# Fitting a minibinder to an Hpt domain

How does a small protein cover a helical surface where leucines, alanines and glycines lie beside charged and polar side chains? It must shield the oily parts from water without stranding the polar ones. Our target is an Hpt domain-containing protein from an unclassified Roseinatronobacter, and our minibinder has 70 residues. Every structure here is predicted, and every binding verdict is computed from those models rather than measured.

The target: MTSEVLDHETLAALLEAGGIEIAAALAEQLTNDFTRIHDSADAQISRLDLGEKPDFKAIHMIAHEMKGLALTIGAHKLADVSLRAEVLARDKDGEALASHLPEFTALCDRVRDALEQSIESLIT

The starting binder: MSESSSEAAELFRLILFLYKTMGLSKEAMEIYVKALEISLDTYEKDNDFGIDYSEERDMLDEMKELVEKA

The predicted pose of the binder on its target:
Amino acid sequence: MTSEVLDHETLAALLEAGGIEIAAALAEQLTNDFTRIHDSADAQISRLDLGEKPDFKAIHMIAHEMKGLALTIGAHKLADVSLRAEVLARDKDGEALASHLPEFTALCDRVRDALEQSIESLIT
Amino acid sequence: MSESSSEAAELFRLILFLYKTMGLSKEAMEIYVKALEISLDTYEKDNDFGIDYSEERDMLDEMKELVEKA
Repeated sequence: MTSEVLDHETLAALLEAGGIEIAAALAEQLTNDFTRIHDSADAQISRLDLGEKPDFKAIHMIAHEMKGLALTIGAHKLADVSLRAEVLARDKDGEALASHLPEFTALCDRVRDALEQSIESLIT
Repeated sequence: MSESSSEAAELFRLILFLYKTMGLSKEAMEIYVKALEISLDTYEKDNDFGIDYSEERDMLDEMKELVEKA
């Protein structure tokens, strides 16, 4: 279930390396980082749904940082989707972004769910 | 200070803080350094908007020195 969007071995290596107390702190920080980025992307989608002009700089920065974060934890599909969003924002392709951003946020949700499940399984 | 206070900076600060206060093993720290370097290399590459990652690079370099010393 979690392995399609998240490399379970990569994440487990990170969470298990320092013991349970460090795993909890790391898990909390990762969850906060993903939530903040997800909420920022969701806000951009809402602006597009209302017919507002895309904020290409904001979308580029959101995608840029998600790409790196996704690679850190082995979320390779999310990293690929983030790279595409980054390129579309750089090229100011608003129509392609409007089509792509829902896929980006949906995949971020799936990765966050997989992260939470992996963390819960490690600390319970 | 940096206008690009990124989400990644907080993770770097956390790992360095935990190393200094809880004495992470060399093996654990090597795993974290490897992961953080992947993200930092990614952040620095194609950085079209010029986000300043020098603090993250300084922290990672410090972590690498601490691991070598251990």

Replacements are always in the binder. Each mutant is made from, and compared with, the baseline, our best design so far.

## 1. Positions 7, 11, 22 and 48

Take E to R at position 7, L to Y at 11, M to W at 22 and D to E at 48. On the target, E7 forms a salt bridge with R36, L11 touches Q29, M22 touches I22, and D48 grazes H60 and R90. Is a colleague right to expect poorer binding?

Yes, the prediction agrees. R7 sits near the like-charged target R36, Y11 adds target L30 and L69, W22 trades target I22 for E21, and E48 meets target R90. We cannot single out a culprit.

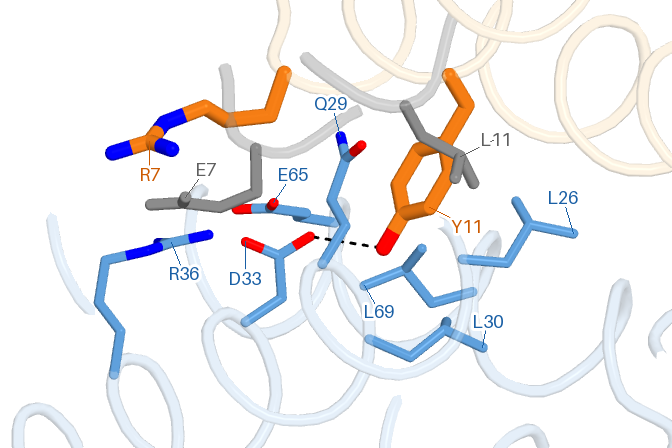
E to R at 7 and L to Y at 11 near target Q29, L30 and R36, with old side chains gray, new ones orange and target residues blue. Dashes in these pictures mark polar contacts in a single prediction; a bond that most other predictions lack is treated as absent in the text.

## 2. Position 49

The binder's loop residue F49 rests against target K57 and H60. Would you class F to Y at position 49 as affinity-enhancing, affinity-reducing or neutral?

Neutral, as modelled. Tyrosine keeps both partners, suggesting that the ring matters and the hydroxyl adds little. The baseline stays.

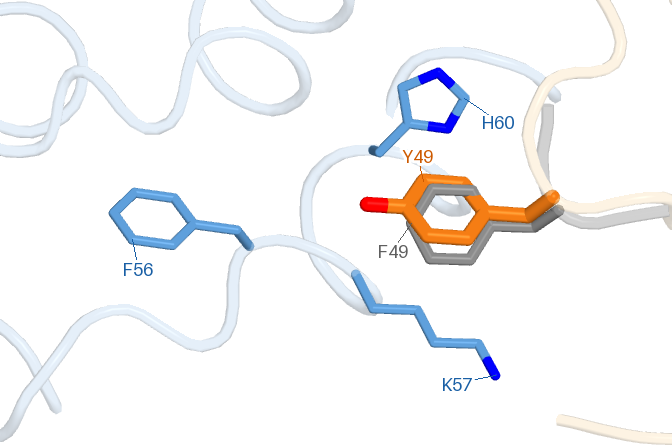
F to Y at 49, beside target K57 and H60.

## 3. Positions 6, 10, 38 and 39

Next come S to N at position 6, E to N at 10, I to K at 38 and S to D at 39. On the target, S6 brushes E65, E10 brushes Q29, I38 meets L71, and S39 lies against G68 and hydrogen-bonds to T72. Does this cost us anything?

Yes, predicted binding falls sharply, and the mutant cannot be reliably placed. Pushing charges against an uncharged patch is a plausible cause.

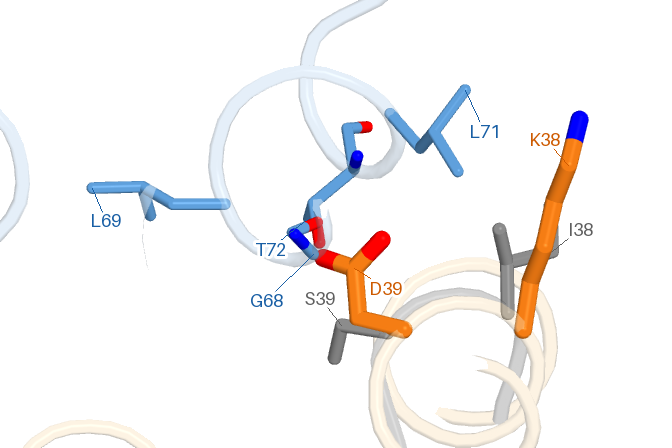
S to D at 39 and I to K at 38, overlaid on the baseline pose near target G68, L71 and T72.

## 4. Position 8

Binder A8 has no consistent target contact. Would A to I at position 8 make binding worse or better?

Worse, by prediction. Isoleucine finds no steady partner either, while binder D48 and F49 gain contacts with target H60 and M61. These contacts do not explain the loss.

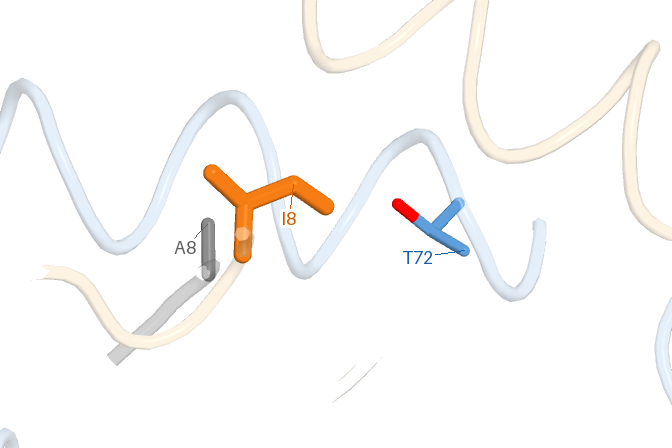
A to I at 8, with target T72.

## 5. Positions 7, 10, 32 and 49

Consider E to Y at position 7, E to Q at 10, Y to R at 32 and F to I at 49. On the target, E7 pairs with R36, E10 skims Q29, and F49 covers K57 and H60. Y32 nestles among target L14, A17, I22 and L26, hydrogen-bonding to the backbone of L14 and G18. Does this help, hurt or do neither?

It hurts predicted binding, and no dependable pose emerges. Arginine probably suits the oily surroundings of Y32 poorly, though the other replacements may contribute.

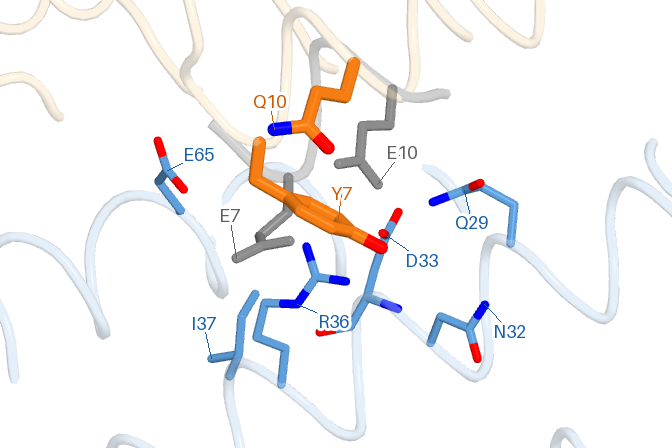
E to Y at 7 and E to Q at 10, overlaid on the baseline pose near target Q29, D33 and R36.

## 6. Position 49

Now try F to Q at position 49, where the ring meets target K57 and H60. Which verdict describes the consequence?

Decline, and the predicted drop is large, leaving the pose uncertain. A flexible amide apparently cannot replace the broad face that phenylalanine and tyrosine share.

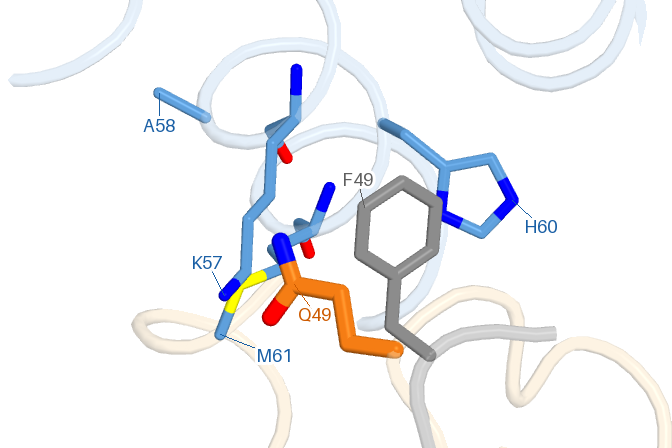
F to Q at 49, overlaid on the baseline pose near target K57, H60 and M61.

## 7. Position 7

Binder E7 pairs with target R36, touches I37 and lies near the acidic D33. A colleague thinks E to R at position 7 weakens binding. Do you agree?

Predicted binding is in fact comparable, and the baseline stays. R7 still touches target R36, despite their like charges. With both signs nearby, perhaps neither charge has an advantage.

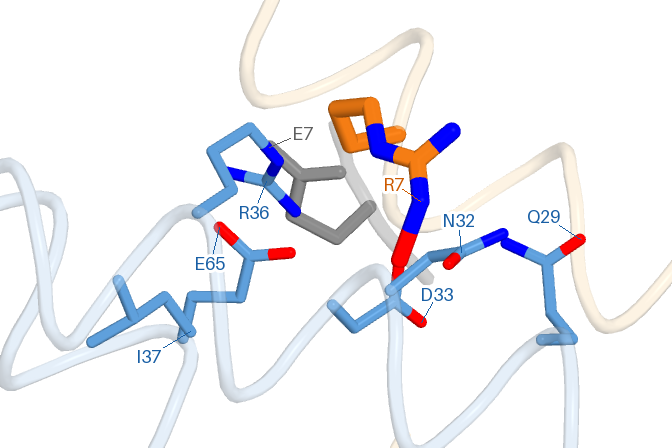
E to R at 7, near target D33 and R36.

## 8. Position 43

Binder Y43 lies over target H64, E65 and G68. It hydrogen-bonds to the backbone of target E65 and L69, and through its own backbone to H64. Where does Y to Q at position 43 belong: enhancing, reducing or neutral?

It reduces computed affinity, and the model settles on no trustworthy arrangement. Glutamine can hydrogen-bond, but probably lacks the necessary reach and flat surface.

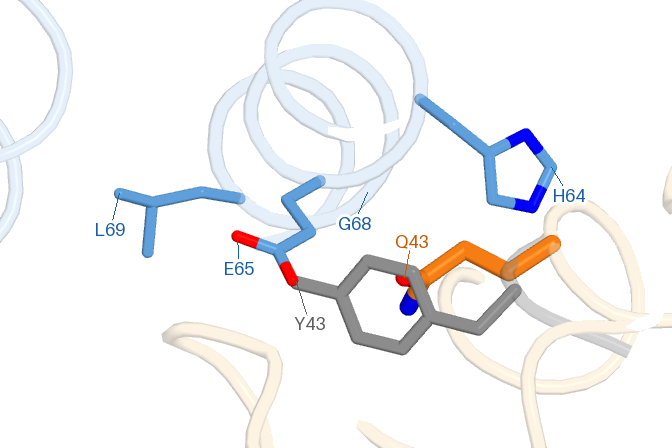
Y to Q at 43, with target H64, E65, G68 and L69.

## 9. Positions 6, 43, 47 and 49

Combine S to E at position 6, Y to N at 43, N to L at 47 and F to L at 49. S6 and N47 graze target E65 and H64 respectively, while the rings sit around target G68 and H60. Is there a price?

Yes, a heavy one in predicted binding, with no reliable placement. Losing both rings is the likely reason, since other replacements of each hurt alone.

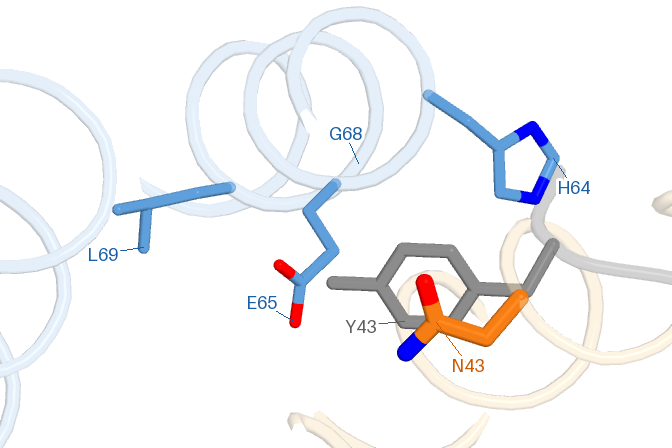
Y to N at 43, with target H64, E65, G68 and L69.

## 10. Position 39

Binder S39 presses against target G68 and hydrogen-bonds to T72. Suppose we make S to G at position 39: worse or better?

Far better, the prediction says, and this becomes the baseline. Glycine only skims those residues, and Y43 loses its bond to the target E65 backbone. However, binder L11, A35 and D48 gain contacts with target L14, L30 and H60: L11 with L30, A35 with L14 and D48 with H60. Removing the side chain probably lets the helices settle closer, outweighing the lost hydrogen bonds.

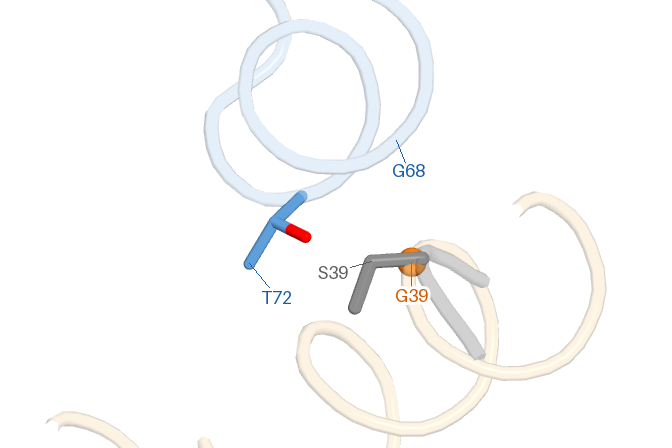
S to G at 39, opposite target G68 and T72.

## 11. Positions 11, 18, 48 and 49

Take L to M at position 11, L to N at 18, D to Y at 48 and F to M at 49. On the target, L11 meets Q29 and L30, L18 meets I22, D48 meets H60, and F49 spans K57, H60 and M61. Helpful, harmful or neutral?

Very harmful to modelled binding, with no credible pose to inspect. Losing the ring and putting an amide beside target I22 are both plausible causes.

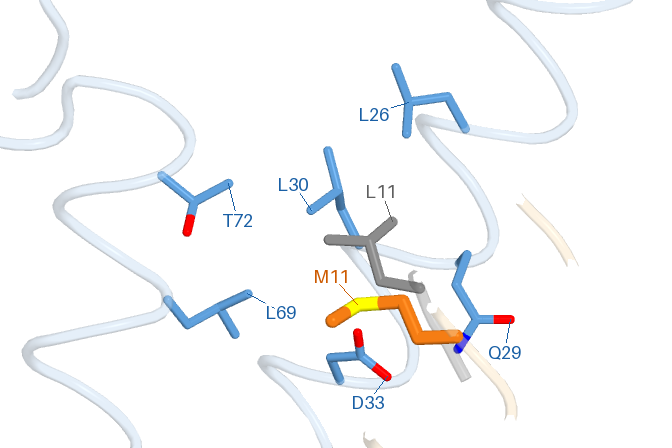
L to M at 11, overlaid on the baseline pose near target Q29 and L30.

## 12. Positions 7, 8, 11 and 42

Here we have E to G at position 7, A to V at 8, L to I at 11 and T to D at 42. On the target, E7 touches D33 and R36, A8 brushes E65, L11 meets Q29 and L30, and T42 covers K67, G68 and L71. Your verdict?

Decline, as predicted. D42 gains a salt bridge with target K67 but leaves G68, G7 loses the bridge to target R36, and I11 keeps its partners. A new charge pair apparently cannot offset the other changes.

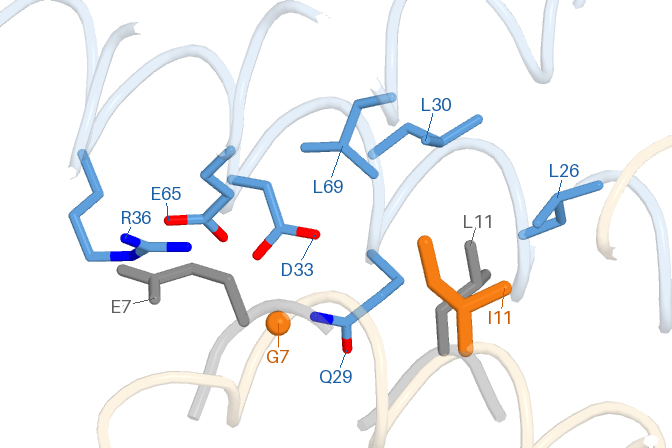
L to I at 11 and E to G at 7, near target Q29, L30 and R36.

## 13. Positions 7, 42, 48 and 49

Try E to K at position 7, T to S at 42, D to E at 48 and F to Y at 49. On the target, E7 pairs with R36, T42 covers K67, G68 and L71, D48 meets H60, and F49 spans K57, H60 and M61. Is our colleague right to expect weaker binding?

No, predicted binding is stronger, and all four replacements enter the baseline. K7 touches target R36, E48 keeps target H60, Y49 keeps target K57 and H60, and S42 makes only glancing contacts. The smaller serine may ease the fit, but the contacts do not establish which replacement helps.

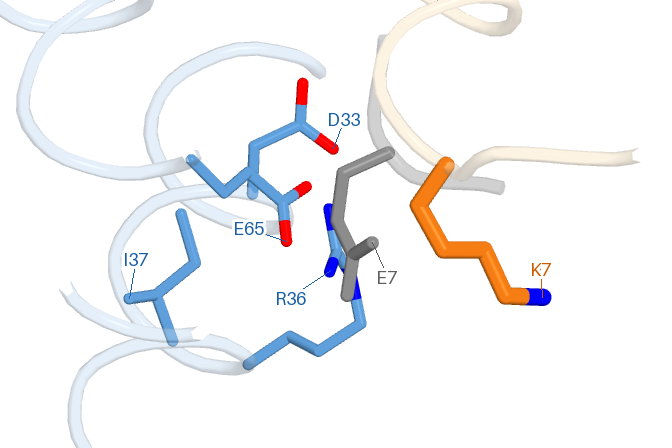
E to K at 7, near target D33 and R36.

## 14. Positions 11, 24, 31 and 49

Consider L to F at position 11, L to Q at 24, I to G at 31 and Y to D at 49. On the target, L11 meets Q29 and L30, L24 meets I22, I31 covers A13, L14 and A17, and Y49 touches K57 and H60. Is affinity enhanced, reduced or unchanged?

Greatly reduced in the computation, which leaves the pose unresolved. Stripping nonpolar surface from positions 24, 31 and 49 probably contributes.

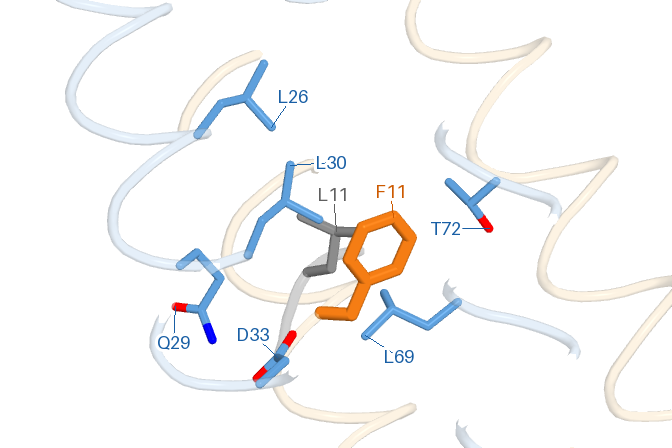
L to F at 11, overlaid on the baseline pose near target Q29 and L30.

## 15. Position 4

Binder S4 has no lasting target contact. Does S to P at position 4 cost us anything?

No, predicted binding holds, and we keep the baseline. Proline has no steady partner either, and this terminal loop presumably tolerates its rigidity.

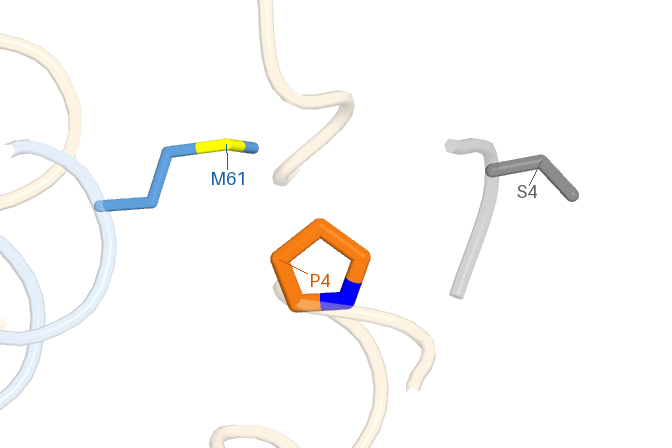
S to P at 4, with target M61 and the old binder overlaid on the new pose.

## 16. Position 18

Binder L18 leans on target I22. Would L to F at position 18 make things worse or better?

Worse, as modelled, although phenylalanine keeps target I22 and adds A25. The contacts offer no clear explanation, but the ring may fit less comfortably.

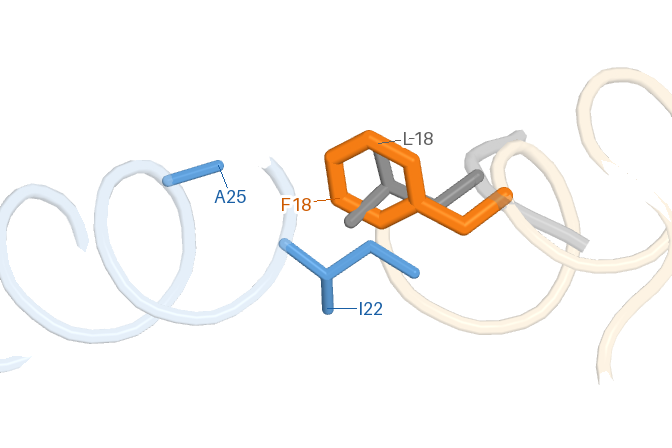
L to F at 18, beside target I22 and A25.

## 17. Positions 10, 24, 36 and 38

Take E to P at position 10, L to P at 24, L to V at 36 and I to V at 38. On the target, E10 grazes Q29, L24 meets I22, L36 brushes T72, and I38 meets L71. Does this help, hurt or do neither?

It hurts expected binding. Those contacts survive, but binder Y32 loses its hydrogen bond to the target L14 backbone. Proline at 10 may also distort the first helix.

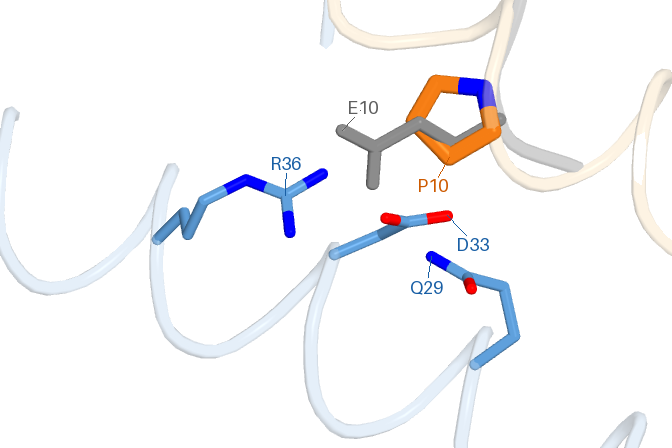
E to P at 10, near target Q29, D33 and R36.

## What this target wants

The best design is mutant 13, predicted to bind far better than the start. It carries G39 together with K7, S42, E48 and Y49.

Its sequence: MSESSSKAAELFRLILFLYKTMGLSKEAMEIYVKALEIGLDSYEKDNEYGIDYSEERDMLDEMKELVEKA

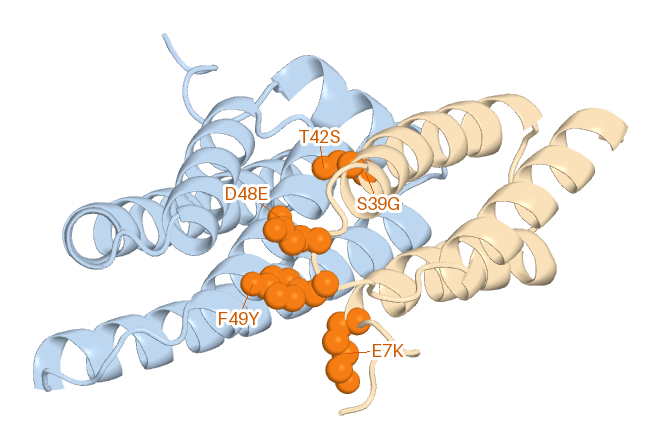
The whole final complex, with the target pale blue, the binder pale orange and side chains that differ from the start as orange spheres.

The predictions favor glycine at binder position 39, opposite target G68 and T72, as the clearest single gain. They also favor tyrosine at 43, reaching the target backbone, and phenylalanine or tyrosine at 49, against target K57 and H60.

In the models, binder L11, L14, I15, L18, M22, L24, I31 and Y32 form a largely nonpolar cover over the target stretch from A13 to L30, and I38 meets target L71. Keeping them looks sensible, although only position 18 is tested alone. Position 7 accepts either charge.

The predictions argue against glutamine at 43 or 49, isoleucine at 8 and phenylalanine at 18. More tentatively, because these replacements come in groups, they discourage charges at 32, 38 and 39, and proline within the first helix.